# A nanobody against a nuclear transport factor 2 family protein

The starting design is a nanobody that rests on its target, a nuclear transport factor 2 family protein from Agromyces, through all three CDR loops. Every structure and every change in binding described here is computed rather than measured.

Target sequence: MSTAAVAERNAAIVERFYESERRRDLETWASLWHPAGRQTFPFSKESEVRGINDLRRVTARKFEVRPPYEIHTRVEAFADPHRVLARLRLVMTVPAGAEVNIWCVFHFDDDGRVLEVEEMLDTASAPPVPQ

Starting nanobody: QVQLQESGGGLVQPGGSLRLSCAASGRNFIFYLMSWFRQAPGKEREFVAVAGGGGGRTFYADSVQGRFTVSRDDAKNTVYLQMNSLKPEDTAVYYCAIKSAFSSYPGYDYWGQGTQVTVSA

Here is the predicted structure of the unmutated complex.
């Protein structure tokens, strides 16, 4: 496949990834991963979530308990077509209008399976806590 | 800067009730899941209940389902655990903990110091 064709495929997979999150569709979400894939948190001292079994377990709980929010995506290419940037804006519906920004860098294998998602959460977008 | 303070623990007879509170400060907690855990002597800490922020759902461990109710007052940054029909096996130190409701990270970011609940005749 050409560099452009690979980039278009991978961008489309990122859109499907977040559509599955909007619908809390664990099976579609999980199907996009390489079985040895991992979620990482570069701005945290914390460890990763590695492998499809743990990814499914963690994400099932997230889908169950998370508040209802809209996920607005902006997908951007790198020069390397196996990498894709997803810029997310999450908008709460209760209370209406509260927002956070998350940036995620996706890494794909040659077959278009997700090998890694680096999650960078912007805690500075949260409204101030009453003291 | 983030601080969690539990209160409301104590000694109660079997069948009795207690209400735990956890007040949080230092951050806007509407973006956080607020959870209760407990640890009995010689045992691992176990999940009890979670309250999602912003209209999120609640979830309970099987051992407390139907007896315990978690709720939150977001204006006060406080989570509550109403414990009814208490049994001796509910005896433990109860901790509140919070994590981002948006992050995929499974761990809890901040923990309180704990409050003792003792259920004995």
């Amino acid at each position: 496949m050409s560099t452009a064709a690979v980039a278009e495929r991978n961008a489309a997979i990122v859109e499907r990834f977040y559509e599955s999150e909007r619908r809390r569709d664990l099976e579609t979400w999980a199907s996009l991963w390489h079985p040895a894939g991992r979620q990482t948190f570069p701005f945290s001292k914390e460890s990763e979530v590695r492998g499809i079994n743990d990814l499914r377990r963690v994400t099932a709980r997230k889908f169950e308990v998370r508040p209802p929010y809209e996920i607005h995506t902006r997908v951007e290419a790198f020069a390397d077509p196996h990498r894709v940037l997803a810029r997310l804006r999450l908008v709460m519906t209760v209370p209406a209008g509260a927002e956070v920004n998350i940036w995620c860098v996706f890494h794909f294998d040659d077959d278009g399976r997700v090998l890694e998602v680096e999650e960078m959460l912007d805690t500075a977008s949260a409204p101030p806590v009453p003291q | 800067q983030v601080q969690l303070q539990e209160s409301g623990g104590g000694l109660v007879q079997p069948g009795g009730s207690l209400r735990l509170s956890c007040a949080a400060s230092g951050r806007n907690f509407i973006f956080y899941l607020m959870s209760w855990f407990r640890q009995a002597p010689g045992k691992e800490r176990e999940f009890v209940a979670v309250a999602g922020g912003g209209g999120g759902r609640t979830f309970y461990a099987d051992s407390v389902q139907g007896r315990f109710t978690v709720s939150r007052d977001d204006a006060k940054n406080t989570v509550y655990l109403q414990m009814n029909s208490l049994k001796p096996e509910d005896t433990a130190v109860y901790y509140c903990a919070i994590k981002s409701a948006f992050s995929s990270y499974p761990g809890y970011d901040y923990w309180g110091q704990g409050t003792q609940v003792t259920v004995s005749a």

Residues are numbered sequentially along each chain, without an antibody numbering scheme. In the binder's CDR3, F102 lies against target Y69, L90, M92 and V100, while S104 hydrogen bonds to target K62 and E119. CDR1 meets the target around P95 and P127, and F59 of CDR2 leans on target R61 and E64. Each variant is compared with the baseline, the best design so far, and all mutations are in the binder.

## CDR3 and a position in CDR2

Binder G52 grazes target V65, and binder P106 rests on target V49 and V58. Does G52Y/P106I undermine what the baseline already does well? Yes, predicted binding falls sharply, and no reliable pose emerges. Tyrosine may crowd the glycine's site, or the loop may need proline's rigidity, but the two effects cannot be separated.

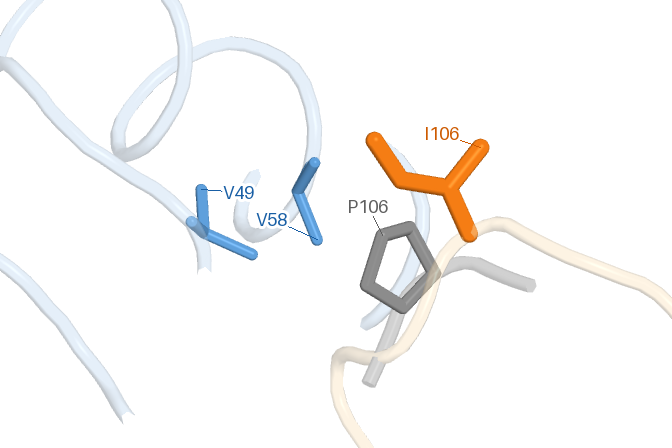
P106I beside target V49 and V58, with the old side chain gray, the new one orange and target residues blue. Each close-up shows one of several predicted models, with close polar atoms joined by dashes; the text goes by what most predictions agree on, which may be fewer bonds.

Binder G107 has no steady contact with the target. Is the G107K variant predicted to bind more strongly? No, it appears comparable, and the baseline stays. The lysine only brushes target E46 and S47, perhaps too lightly for its charge to matter, while contacts elsewhere are both gained and lost.

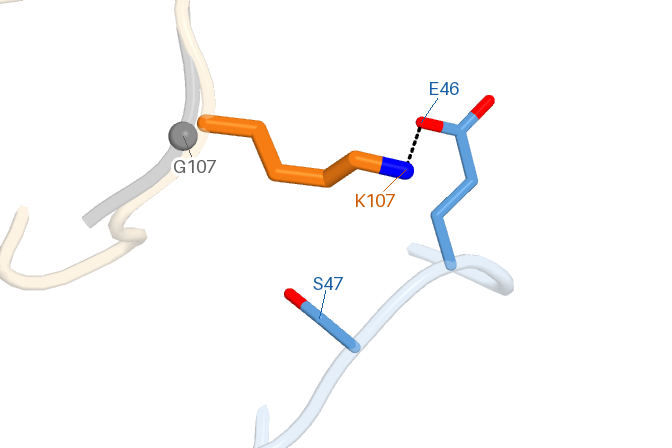
G107K with target E46 and S47.

Binder S104 touches target Q39 and F41 as well as hydrogen bonding to K62 and E119. Should we expect S104F to keep, gain or lose binding? It is likely to lose a great deal. The binder can no longer be placed with confidence, plausibly because a bulky ring without a hydroxyl cannot satisfy those charged partners.

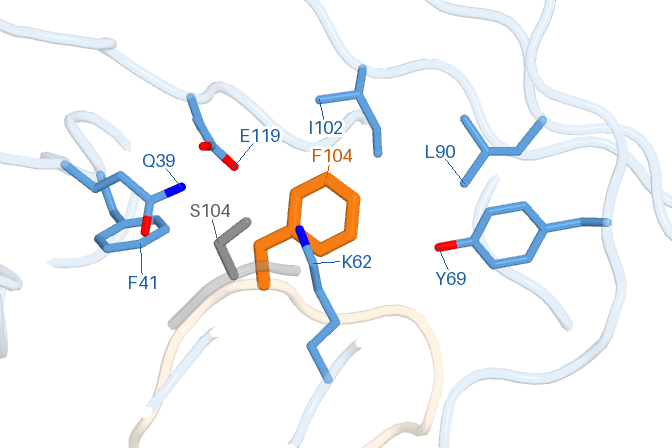
S104F among target residues including Q39, F41, K62 and E119.

Binder Y105 lies against target F41. Does Y105G undermine the baseline's predicted binding? No, it keeps pace, though it is not adopted. Glycine hardly reaches target F41 and E119, and the pose shifts: binder R57 gains a salt bridge to target E64, while binder F102 leaves target Y69. The tyrosine ring seems dispensable.

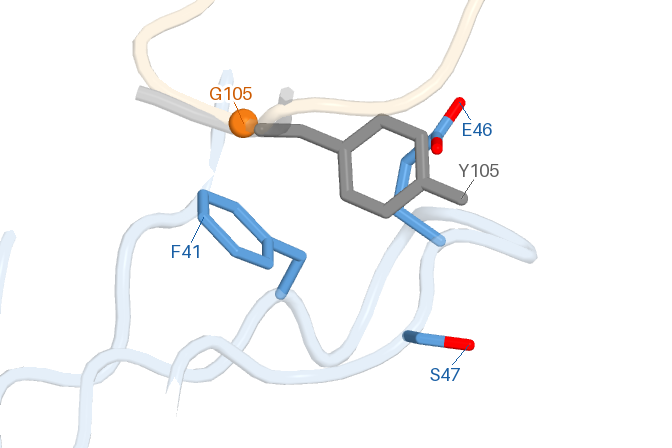
Y105G with target F41, E46 and S47.

Binder F102 sits among target Y69, L90, M92 and V100. Is F102D predicted to bind more strongly? No, it appears to bind far more weakly, with no dependable pose. Burying a carboxylate in this largely hydrophobic pocket would probably strip away its water and offer little in return.

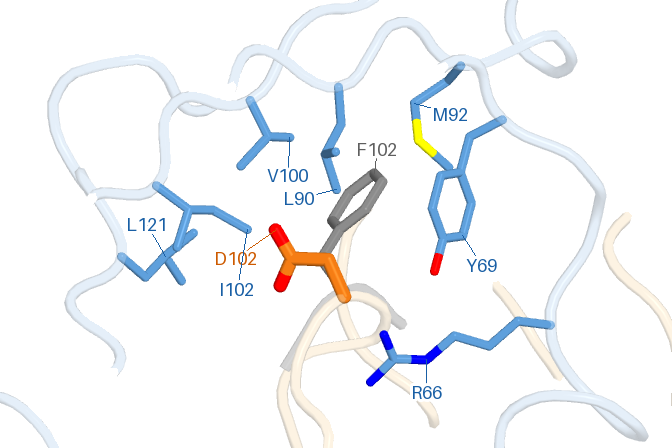
F102D among target residues including Y69, L90, M92 and V100.

Return to binder Y105, resting on target F41. Would you expect Y105S to keep, gain or lose binding? It is likely to gain, and it becomes the baseline. Serine still touches target F41, and binder R57 forms a salt bridge with target E64, although binder N28 and S103 lose hydrogen bonds. Glycine produced that bridge without a gain, so serine's advantage may lie in being small while still reaching the target's ring.

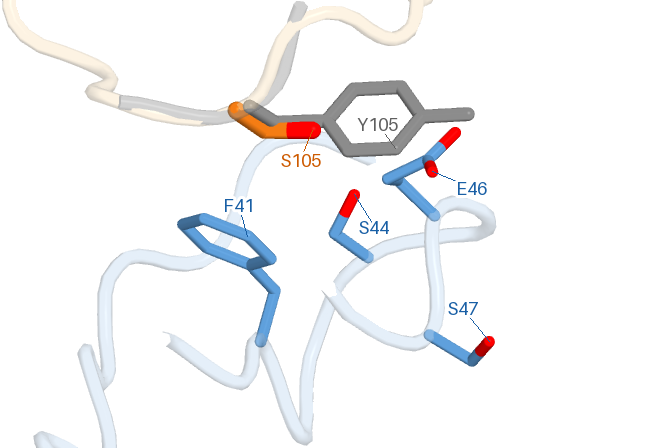
Y105S with target F41, S44, E46 and S47.

Binder F102 still occupies the hydrophobic pocket, and binder S104 still bonds to target K62 and E119. Does F102M/S104Q undermine this arrangement? Yes, the predicted loss is large, and no trustworthy pose remains. Methionine lacks the flat ring and glutamine may be too long for the serine's site. Either or both could be responsible.

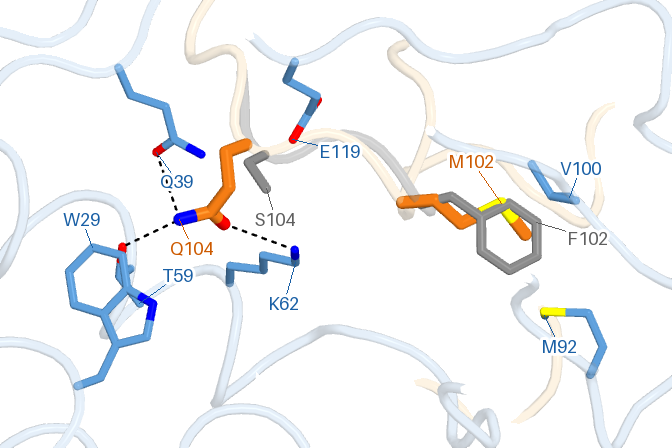
F102M/S104Q with target residues including Q39, K62, M92, V100 and E119.

Binder S105 now provides the contact with target F41. Is S105F predicted to bind more strongly? No, it appears weaker. Phenylalanine also meets target F41, but binder R57 trades its salt bridge for a backbone hydrogen bond with target V65. Pairing two aromatic rings apparently brings no benefit here and may alter how the binder sits.

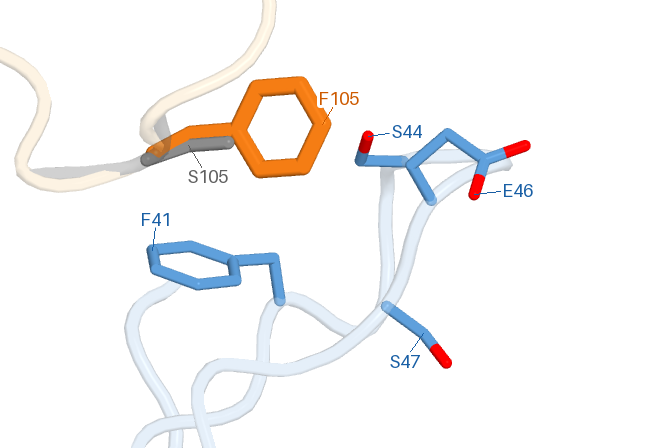
S105F with target F41, S44, E46 and S47.

Consider binder F102 again, against target Y69, L90, M92 and V100. With Y105S in place, will F102D keep, gain or lose binding? It is again likely to lose heavily, and no convincing pose is found. The same result in both backgrounds suggests that the mismatch lies in the pocket itself.

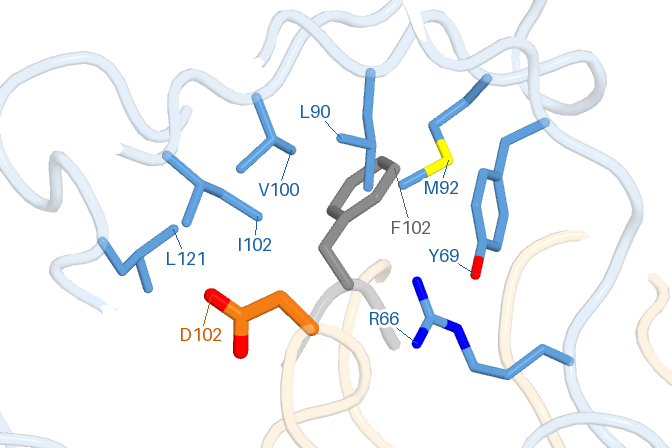
F102D with target residues including R66, Y69, L90 and M92.

## CDR1 together with CDR3

Binder R27 contacts target A126, and binder S105 contacts target F41. Does R27E/S105Y undermine the baseline? Yes, predicted binding weakens. Glutamate only skims target P130, while tyrosine meets target F41 and S44, and binder S103 regains its hydrogen bond to target E119. The added contacts do not explain the loss. It fits the earlier preference for serine, though R27E may contribute.

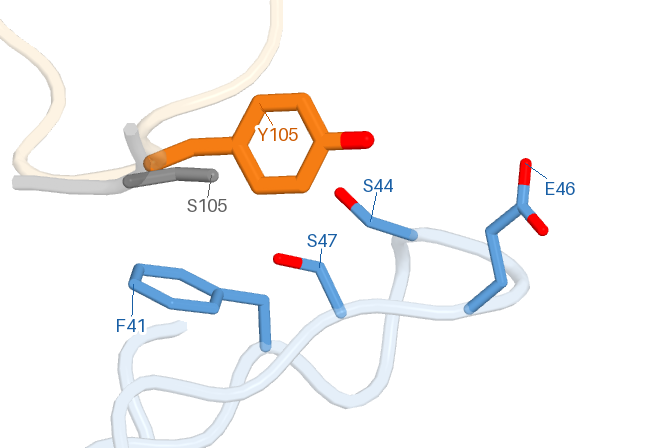
S105Y with target F41, S44, E46 and S47.

Binder S100 scarcely reaches target L121, and binder F102 sits in its pocket. Is S100F/F102W predicted to bind more strongly? Yes, it appears stronger, and both mutations are carried forward. The new phenylalanine covers target M92, V100, L121, A126 and P127. Tryptophan contacts target R66, P67, Y69, L90 and M92, and its backbone hydrogen bonds to R66. Fuller burial of hydrophobic surface is a likely reason, although neither mutation can be credited alone.

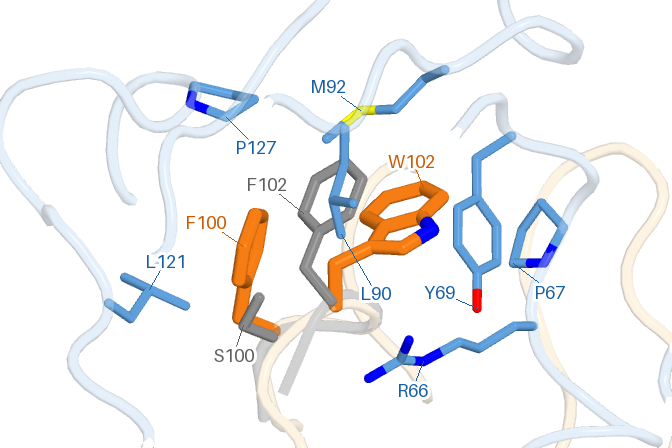
S100F/F102W with target R66, P67, Y69, L90, M92, L121 and P127.

Binder F31 lies on target M92, P95, A98 and P127, while binder G107 has no stable partner. Should F31M/G107K keep, gain or lose binding? It is likely to gain, and the pair joins the baseline. Methionine retains target M92 and P95, lysine hydrogen bonds to the backbone of target K45, and binder I30 reaches target V94. G107K alone was neutral earlier, which hints at a role for the flexible methionine, but the surrounding loop has changed since then.

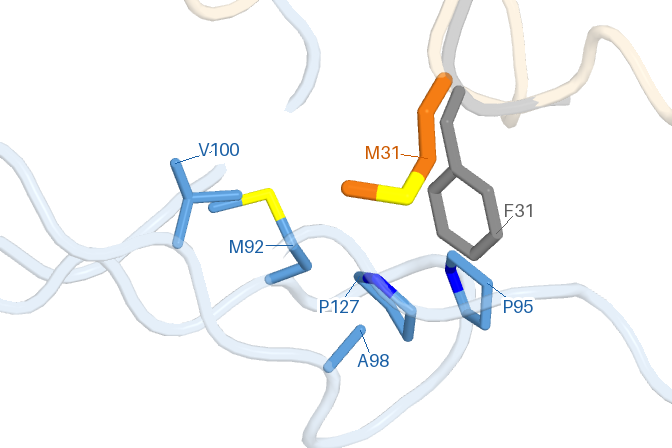
F31M with target M92, P95, A98, V100 and P127.

## The flanks of CDR3 and the CDR2 loop

Binder A101 now hydrogen bonds through its backbone to target R66. Does A101Q undermine what the baseline does well? No, it is predicted to build on it, and glutamine is kept. The backbone bond persists, binder V50 gains contact with target V65, and binder R57 slips off target E64. Glutamine shows no new contact of its own, so the reason for the gain is unclear.

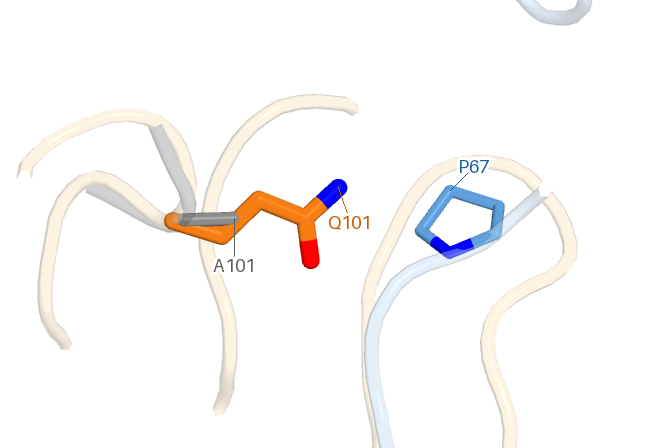
A101Q beside target P67.

Binder G53 in CDR2 makes only glancing contact with target P67. Is G53F predicted to bind more strongly? No, it appears to bind more weakly. The ring reaches target V94, but binder V50 loses target V65. The loop may need glycine's small size or backbone freedom more than an added hydrophobic contact.

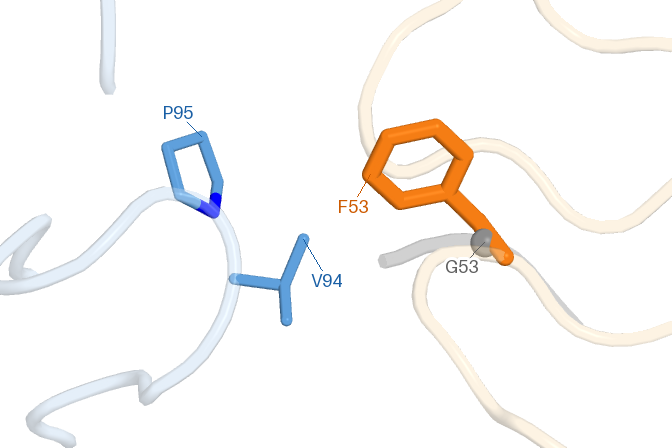
G53F with target V94 and P95.

In the current baseline, binder K107 only brushes target S44, K45 and S47. Would you expect K107V to keep, gain or lose binding? It is likely to keep it, and lysine stays. Valine settles against target S47, and the similar result suggests that this position does not depend on a positive charge.

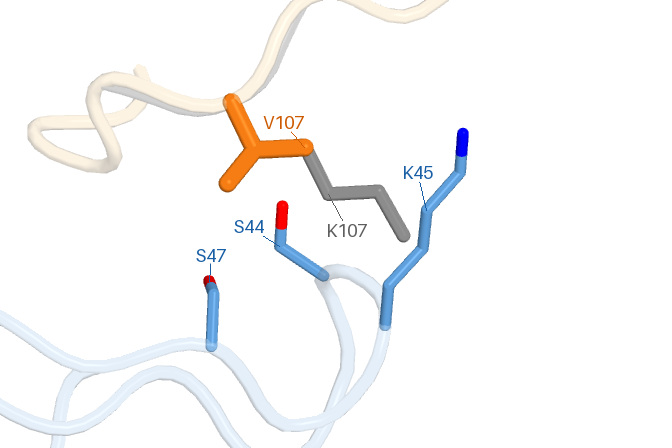
K107V with target S44, K45 and S47.

## The whole interface

The best design carries F31M/S100F/A101Q/F102W/Y105S/G107K. It is predicted to bind far better than the starting design, and its interface is modelled with confidence.

Final nanobody: QVQLQESGGGLVQPGGSLRLSCAASGRNFIMYLMSWFRQAPGKEREFVAVAGGGGGRTFYADSVQGRFTVSRDDAKNTVYLQMNSLKPEDTAVYYCAIKFQWSSSPKYDYWGQGTQVTVSA

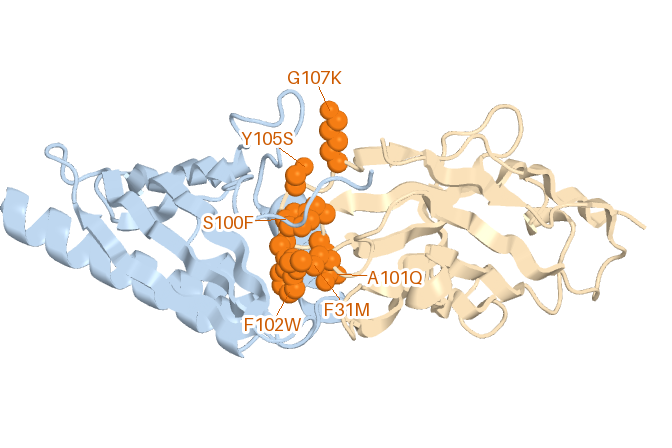
The final complex, with the target pale blue, the binder pale orange and side chains that differ from the start as orange spheres.

What does this target want from a binder? The predictions favor a CDR3 that combines hydrophobic bulk with small polar residues. A large aromatic at binder position 102 suits the pocket of target Y69, L90, M92 and V100, and the best combination tried is tryptophan there with phenylalanine at binder position 100. Serine at binder position 104 supplies hydrogen bonds to target K62 and E119. Serine is also favored at binder position 105, where it touches target F41 and, in the final model, hydrogen bonds to target S47.

Around this core, the backbone of binder residues 101 to 103 bonds to target R66, binder P106 rests on target V49 and V58, and binder M31 covers target M92, P95 and P127. Binder position 107 appears tolerant. The predictions argue against aspartate at binder position 102 and against aromatic rings at 53, 104 and 105. They also disfavor G52Y/P106I and F102M/S104Q, each judged only as a pair.